The target is a DUF222 domain-containing protein from Microbacterium, possibly a single domain of the full protein. Its binding site is a largely nonpolar surface formed by helices and adjoining loops, and the binder is an antibody Fv.

Target sequence: MTTIDQRCADILAPATELLAATVSAGFNQTGIPSALEAARELRAVLAQGTDGISSDTYLDWHATADDMLESMIRELEQGDPVAARKILTDPRLGLHKLTIACAGMPGW

Starting design: VH: QVQLKQSGPGLVQPSQSLSITCTVSGFALILSTIHWVRQSPGKGLEWLGVIEIFDPTSYNTPFTSRLSINKDNSKSQVFFKMNSLQSNDTAIYYCARQNNADKGVFHYWGQGTLVTVSA VL: DILLTQSPVILSVSPGERVSFSCRASQSISNNLHWYQQRTNGSPRLLIKYASTLMDGIPSRFSGSGSGTDFTLSINSVESEDIADYYCQQGREEPYTFGAGTKLELK

In silico complex, binder last:
Amino acid sequence: MTTIDQRCADILAPATELLAATVSAGFNQTGIPSALEAARELRAVLAQGTDGISSDTYLDWHATADDMLESMIRELEQGDPVAARKILTDPRLGLHKLTIACAGMPGW
Amino acid sequence: QVQLKQSGPGLVQPSQSLSITCTVSGFALILSTIHWVRQSPGKGLEWLGVIEIFDPTSYNTPFTSRLSINKDNSKSQVFFKMNSLQSNDTAIYYCARQNNADKGVFHYWGQGTLVTVSA
Amino acid sequence: DILLTQSPVILSVSPGERVSFSCRASQSISNNLHWYQQRTNGSPRLLIKYASTLMDGIPSRFSGSGSGTDFTLSINSVESEDIADYYCQQGREEPYTFGAGTKLELK
């Protein structure tokens, strides 16, 4: 079982790396492999499930997060990091709700 | 520990530009919302603008023509630039961090930068 | 812009007394009113968010109340370390605005 505190701690590094690598890849295509690796790491954390997590904001984000990551991975694999960044930064489907759910926790 | 450290005090001649760097630690800048606020004898505490997560900026109306806020996430730095300073721009300038859940709440503040515009 | 009017300008009290700080908004801001302390030569420090939520690390002698347009910050037993200027700030809409402050001093 995982608490919201532990989930936010586990997600911080891969989410930060994903956002940074995806922005960088938009200016320099050599960043795509790093963005793909960060996306896989984030999906692995999400795959642990939500048992013990009581945050409604987090659960709402989690419900569609894997589909969002799959969509952006597809854009990165097709060499379109600008499209991937738009998915990741979409205010409804991207990382924004995650940053709200984890707000105030260490590193967030 | 969350920290915001600002570049040091400045003396600016009229019509010149002001630049302040806010260097952050204890959180990832790319995931952060940073506000700028100044404090002057004439107007007290005055909100100047914000750079939000994912880059949107918003500026208080009197400053829209002469203020720009930018960031460099790789250096954990936010840059404040204001042009065409006059004597009533003499103030202490602060950067402040907002948690993303609490829009319009200034949770952590830099130490402030005293800016004096010479007569 | 939403105007915040703080009163009084100065509060002079003896240690141990209860004090209250008033902040009135020019229009309803629901609970989007936040309180800051600023000691001499210091930066503002967030004390209370959303009218009544005490921030971690702030002594329990501080409390806040109100909603709509009328807000109060209280210290139930003033200590010497509480000597500072106190500001209210609305976060309801941009531009975010501050009151002019109330200075707390000891008699």
């Amino acid at each position: 079982m995982t608490t919201i505190d532990q989930r936010c701690a586990d997600i911080l590094a891969p989410a930060t790396e994903l956002l940074a690598a995806t922005v960088s890849a938009g200016f320099n295509q050599t960043g795509i492999p790093s963005a793909l690796e960060a996306a896989r790491e984030l999906r692995a954390v999400l795959a642990q499930g939500t048992d013990g997590i009581s945050s409604d904001t987090y659960l709402d984000w989690h419900a569609t997060a894997d589909d969002m990551l799959e969509s952006m991975i597809r854009e990165l694999e097709q060499g379109d990091p600008v499209a991937a960044r738009k998915i990741l930064t979409d205010p409804r489907l991207g990382l924004h709700k995650l940053t709200i759910a984890c707000a105030g926790m260490p590193g967030w | 520990q969350v920290q915001l450290k600002q570049s040091g005090p400045g003396l600016v001649q009229p019509s010149q530009s002001l630049s302040i760097t806010c260097t952050v630690s204890g959180f990832a800048l790319i995931l952060s919302t940073i506000h700028w606020v100044r404090q002057s004898p004439g107007k007290g505490l005055e909100w100047l603008g914000v750079i939000e997560i994912f880059d949107p900026t918003s500026y208080n109306t009197p400053f829209t023509s002469r203020l720009s806020i930018n960031k460099d996430n790789s250096k954990s730095q936010v840059f404040f630039k204001m042009n065409s300073l006059q004597s009533n721009d003499t103030a202490i300038y602060y950067c402040a961090r907002q948690n993303n859940a609490d829009k319009g709440v200034f949770h952590y503040w830099g130490q402030g930068t005293l800016v004096t515009v010479s007569a | 812009d939403i105007l915040l009017t703080q009163s009084p300008v100065i509060l002079s009290v003896s240690p141990g007394e209860r004090v209250s700080f008033s902040c009135r908004a020019s229009q309803s801001i629901s609970n989007n009113l936040h309180w800051y302390q600023q000691r001499t030569n210091g930066s503002p420090r967030l004390l209370i968010k959303y009218a009544s939520t005490l921030m971690d690390g702030i002594p329990s002698r501080f409390s806040g109340s109100g909603s709509g347009t009328d807000f109060t910050l209280s210290i139930n037993s003033v200590e010497s370390e509480d000597i500072a200027d106190y500001y209210c700030q609305q976060g309801r809409e941009e531009p975010y605005t501050f009151g002019a402050g109330t200075k707390l001093e000891l008699k």

The prefixes H: and L: denote the heavy and light chains, and residues without a prefix belong to the target. Numbering is sequential along each chain rather than by an antibody convention. All structures and binding changes here are computed, not measured. Each variant is built on, and compared with, the best design so far, called the working design.

The first variant is H:Phe54Tyr/Pro56Glu, in CDR-H2. H:Phe54 rests against Leu19, Thr89, Leu95 and His96, while H:Pro56 has no steady contact. The pair is predicted to improve binding and becomes the working design. The tyrosine packs against Leu19, Val23, Leu88 and Thr89 and hydrogen-bonds to the backbone of Leu88 and Leu95, and neighboring H:Ile53 shifts from Thr99 to Leu19. H:Glu56 stays clear of the target, so the added hydroxyl is the likelier, though unisolated, cause.

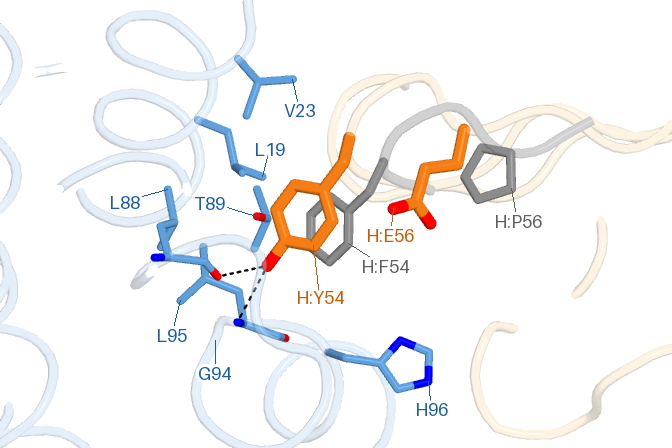
H:Phe54Tyr/Pro56Glu near Leu88, Thr89 and Leu95, with old side chains in gray, new ones in orange and target residues in blue. These views use one predicted model apiece and draw its polar contacts as dashes; some don't hold up in repeat predictions, and the text doesn't count them.

In H:Leu31Phe/Ile53Leu/Asn99Leu, the outgoing H:Leu31 of CDR-H1 touches Leu19 and Trp108, H:Ile53 touches Leu19, and H:Asn99 of CDR-H3 grazes Ala103 and Gly104. Predicted affinity increases, and all three are kept. H:Phe31 spans Leu12, Ala15, Thr16, Leu19, Thr99 and Trp108, while H:Leu53 meets Leu95, His96 and Thr99. H:Leu99 remains peripheral. H:Asn100 gains a hydrogen bond to Thr99 and contact with Ile100, although H:Tyr54 loses its packing against Leu88. Fuller coverage of the nonpolar surface probably explains the gain.

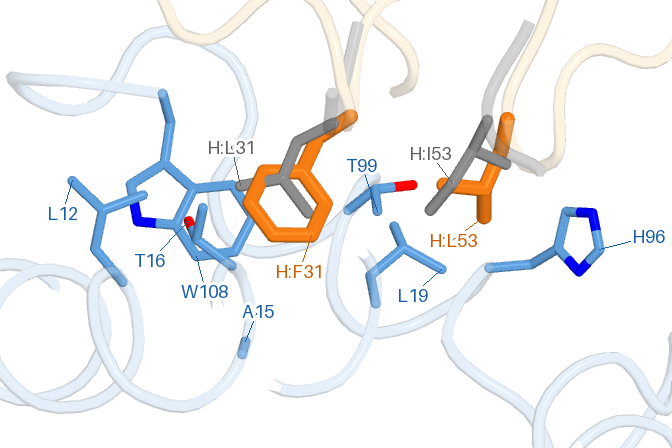
H:Leu31Phe/Ile53Leu with Leu12, Leu19, His96, Thr99 and Trp108.

H:Phe27His/Tyr54Glu replaces a CDR-H1 ring that brushes Gly107 and Trp108, along with the hydrogen-bonded tyrosine. It underperforms badly in silico, and no reliable binding mode emerges. Glutamate would put a charge among nonpolar side chains and backbone carbonyls, a plausible penalty, though the histidine may contribute.

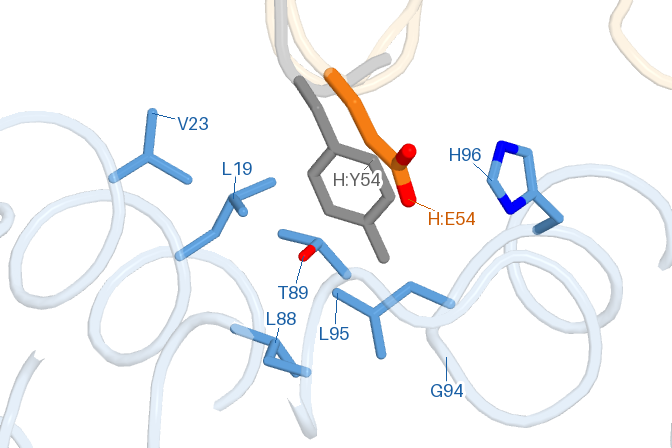
H:Tyr54Glu overlaid on the earlier design's pose, near Leu19, Leu88 and Leu95.

H:Ser32Ala/Glu52Lys alters positions in CDR-H1 and CDR-H2 that make no steady contact. The change is predicted to be beneficial, and both substitutions enter the working design. Neither new side chain engages the target, but H:Tyr54 now packs against Val23. The contacts offer little explanation, and the effect may be indirect.

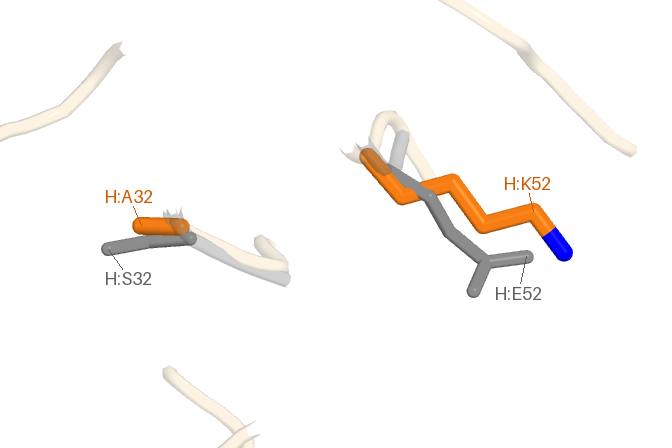
H:Ser32Ala/Glu52Lys, with no target residue close enough to be drawn.

H:Phe31Ala/Ala101Leu removes the ring lying between Leu19 and Trp108 and enlarges a CDR-H3 residue that skims Ile100 and Ala103. This is expected to hurt considerably, and the complex cannot be placed with confidence. A methyl group would leave most of the phenylalanine's space empty, and the leucine could also crowd the edge of the site.

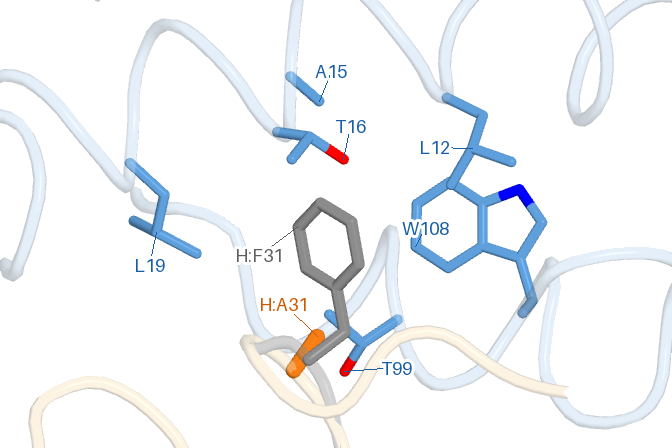
H:Phe31Ala superimposed on the earlier design's pose, with Leu12, Leu19 and Trp108.

In H:Ala28Arg/Ile30Gln, both in CDR-H1, the original alanine forms a backbone-to-backbone hydrogen bond with Gly107, and the isoleucine lies against Leu19 and Ala20. Predicted affinity decreases sharply, leaving the pose uncertain. Long polar side chains may be a poor match where the loop presses against a nonpolar helix face.

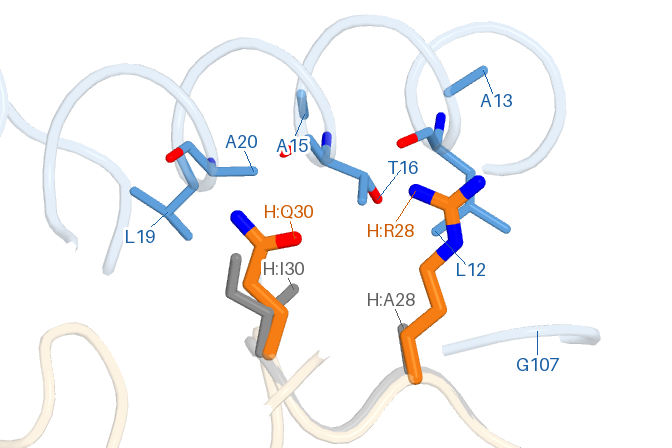
H:Ala28Arg/Ile30Gln laid onto the earlier design's pose, near Leu19, Ala20 and Gly107.

H:Phe27Tyr/Phe31Tyr/Asn100Phe adds hydroxyls to the peripheral ring near Gly107 and the central ring near Leu19. It also replaces the amide that bonds to Thr99 and touches Ile100. The combination is predicted to be strongly deleterious and yields no dependable pose. A hydroxyl at H:31 might be buried without a partner, and phenylalanine at H:100 cannot supply a side-chain hydrogen bond.

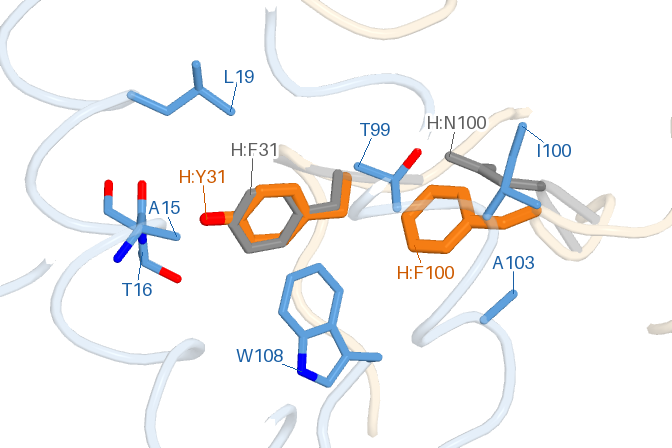
H:Phe31Tyr/Asn100Phe overlaid on the earlier design's pose, with Leu19, Thr99, Ile100 and Trp108.

H:Phe27Trp/Ile30Thr/Ala101Trp enlarges residues that lightly touch Gly107/Trp108 and Ile100/Ala103, and shortens the one facing Leu19 and Ala20. It is predicted to impair binding severely, and its orientation is unresolved. The indoles may be too bulky, or threonine too small and polar.

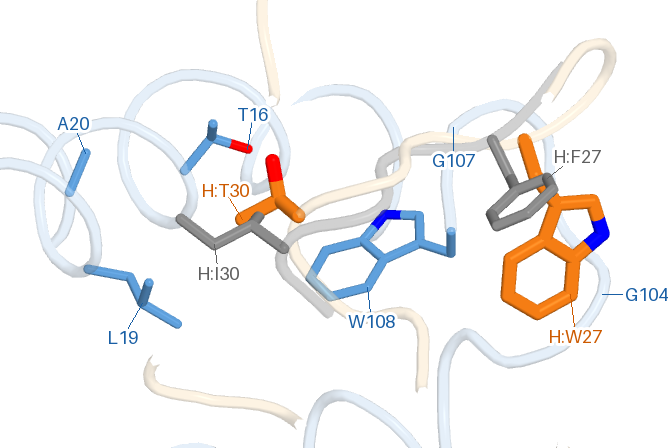
H:Phe27Trp/Ile30Thr with Leu19, Ala20, Gly107 and Trp108.

H:Phe31Ile/Leu99Gln/Asn100Asp changes the ring reaching from Leu12 to Trp108, the leucine beside Ala103 and Gly104, and the partner of Thr99. The variant underperforms in silico. H:Ile31 retains only Trp108, whereas H:Gln99 and H:Asp100 preserve their predecessors' contacts. New packing of H:Ile30 on Thr16, H:Leu53 on Leu19 and H:Tyr54 on Leu88 apparently fails to compensate. The lost reach of the ring is the most visible cause, though the new charge may also carry a cost.

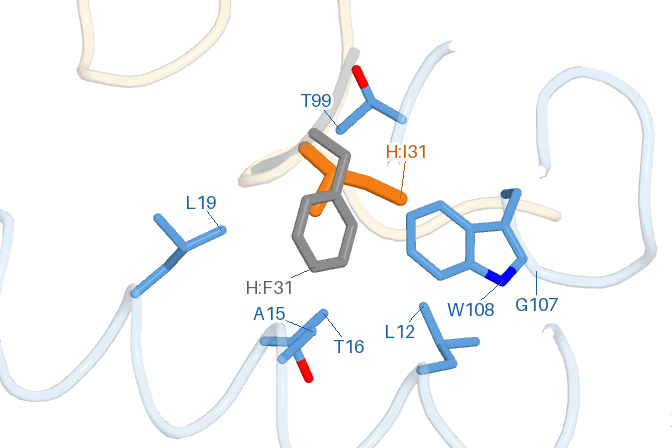
H:Phe31Ile with Leu12, Leu19, Thr99 and Trp108.

H:Phe27Gln/Ile30Leu/Asn100Val involves the residues facing Gly107/Trp108, Leu19/Ala20 and Thr99/Ile100, respectively. A large decrease in affinity is predicted, with no trustworthy structure to inspect. Valine cannot reproduce the amide's hydrogen bond. H:Phe27, despite its slight contact, may support the shape of CDR-H1, which would fit the poor predictions for every variant replacing it.

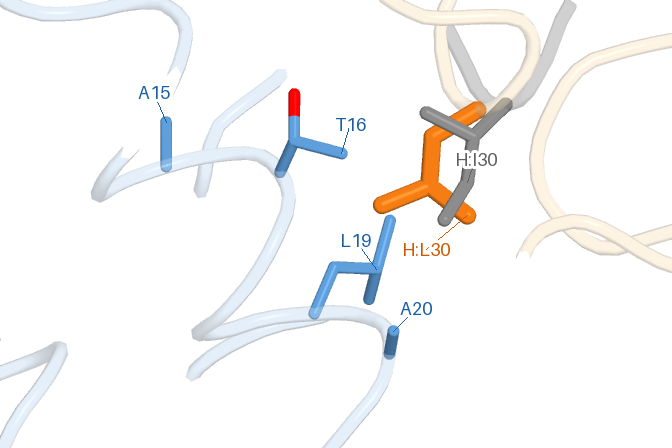
H:Ile30Leu with Thr16, Leu19 and Ala20.

H:Ala32Ser/Glu56Ile/Lys103Pro changes one residue in each heavy-chain CDR, none in steady contact with the target. It is expected to hurt. The replacements make no contacts either, but H:Tyr54 loses Val23, the contact that appeared when H:Ala32 was introduced. This hints at a role for H:32 in positioning the loops, although proline could also distort CDR-H3.

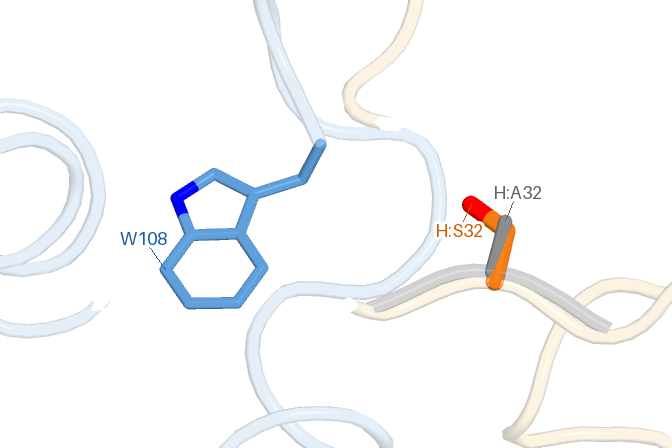
H:Ala32Ser near Trp108.

H:Tyr54Ile/Arg97Asn replaces the tyrosine bonded to Leu88 and Leu95 and the CDR-H3 arginine bonded to the backbone of Trp108. The pair is predicted to impair binding greatly. H:Ile54 touches only Thr89, H:Asn97 has no steady contact, and H:Leu53 loses Leu95, His96 and Thr99, while H:Leu99 settles against Gly104. The shorter side chains appear to loosen both ends of the interface.

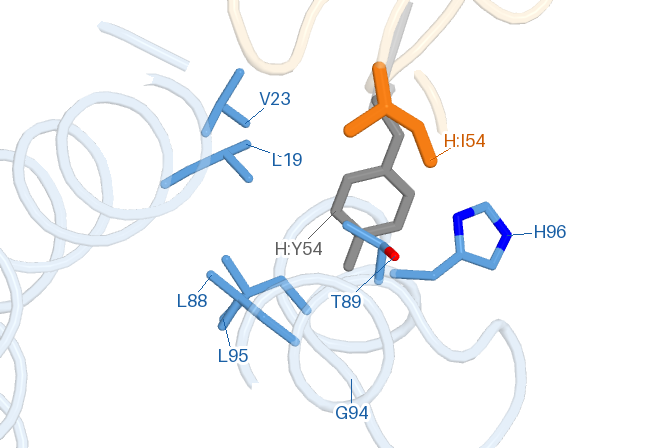
H:Tyr54Ile with Leu19, Leu88, Thr89 and Leu95.

H:Tyr54Phe/Glu56Ser removes the hydroxyl that meets the target backbone and changes a noncontacting glutamate. Predicted affinity decreases. The ring still packs against Leu19, Val23, Thr89 and His96 and also touches Leu95, but its hydrogen bonds are gone, and H:Leu53 loses Leu95. With H:Ser56 making no contact, the result supports a role for the hydroxyl, although H:56 has again changed alongside it.

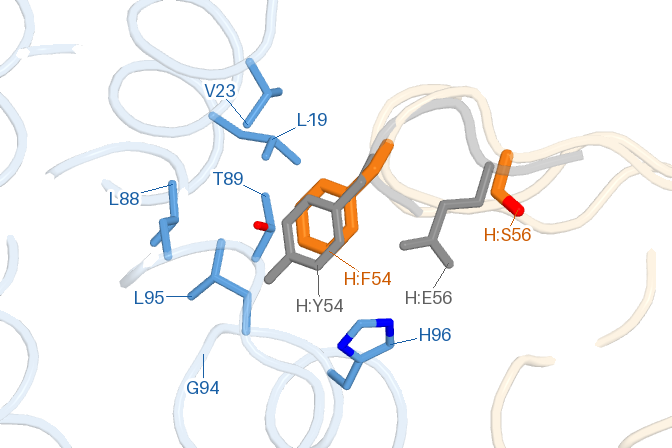
H:Tyr54Phe/Glu56Ser with Val23, Leu88, Leu95 and His96.

H:Ile30Leu/Tyr54Phe/Arg97Lys makes conservative changes at the contacts with Leu19/Ala20, Leu88/Leu95 and Trp108. Together they are predicted to be highly deleterious. H:Leu30 trades Ala20 for Thr16, and H:Phe54 lacks both the backbone bonds and Val23. H:Lys97 keeps the bond to Trp108, and H:Leu99 gains packing on Gly104. Since the loss exceeds that of the preceding phenylalanine variant, the shape at H:30 or the guanidinium at H:97 may matter as well.

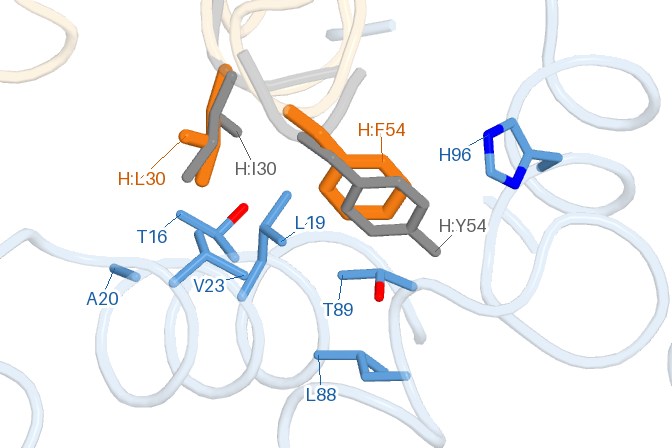
H:Ile30Leu/Tyr54Phe with Thr16, Leu19, Ala20 and Leu88.

H:Tyr54Ser/Asn100Ala truncates the side chains bonded to Leu88/Leu95 and Thr99. It falls far below the working design in silico and has no well-defined pose. Serine keeps a hydroxyl but presumably lacks the reach to deliver it, while alanine gives up the amide.

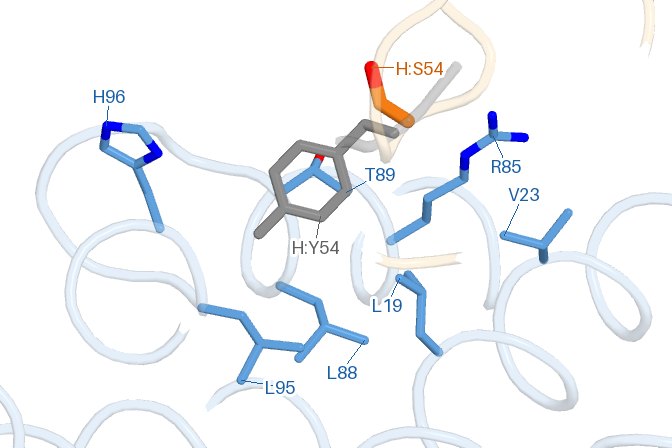
H:Tyr54Ser placed on the earlier design's pose, near Leu88, Thr89 and Leu95.

The best design overall carries H:Leu31Phe/Ser32Ala/Glu52Lys/Ile53Leu/Phe54Tyr/Pro56Glu/Asn99Leu. It far outperforms the starting design in silico, and its interface is predicted with confidence.

Final design: VH: QVQLKQSGPGLVQPSQSLSITCTVSGFALIFATIHWVRQSPGKGLEWLGVIKLYDETSYNTPFTSRLSINKDNSKSQVFFKMNSLQSNDTAIYYCARQLNADKGVFHYWGQGTLVTVSA VL: DILLTQSPVILSVSPGERVSFSCRASQSISNNLHWYQQRTNGSPRLLIKYASTLMDGIPSRFSGSGSGTDFTLSINSVESEDIADYYCQQGREEPYTFGAGTKLELK

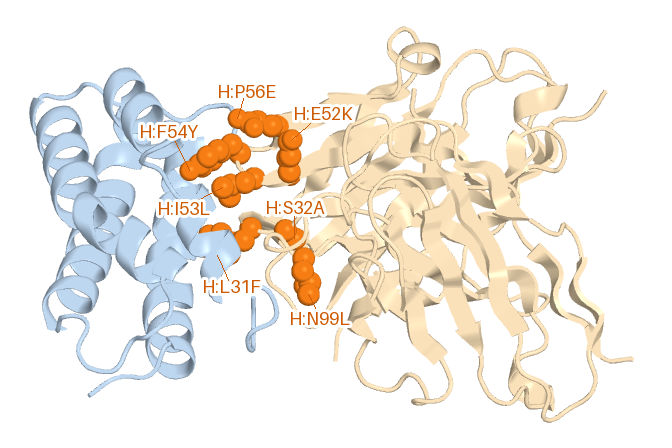
The final complex, with the target in pale blue, the binder in pale orange and side chains that differ from the start as orange spheres.

Against this target, the predictions favor a heavy-chain interface of well-fitted nonpolar side chains secured by hydrogen bonds, mostly to the target backbone. They prefer phenylalanine at H:31, spanning Leu12, Leu19 and Trp108, and tyrosine at H:54, combining ring packing with bonds to Leu88 and Leu95. Isoleucine at H:30 covers Leu19 and Ala20, and leucine at H:53 covers Leu95, His96 and Thr99. The polar links come from the H:Ala28 backbone to Gly107, a long donor such as arginine at H:97 to Trp108, and a small hydrogen-bonding side chain such as asparagine at H:100 to Thr99. H:Phe27 and H:Ala32 appear worth keeping despite little direct contact.

The predictions disfavor smaller side chains at H:31 or H:54, a charge at H:54, a hydroxyl on the H:31 ring, polar residues at H:30, nonpolar ones at H:100 and added bulk at H:101. Because every variant combines substitutions, each of these preferences remains an inference.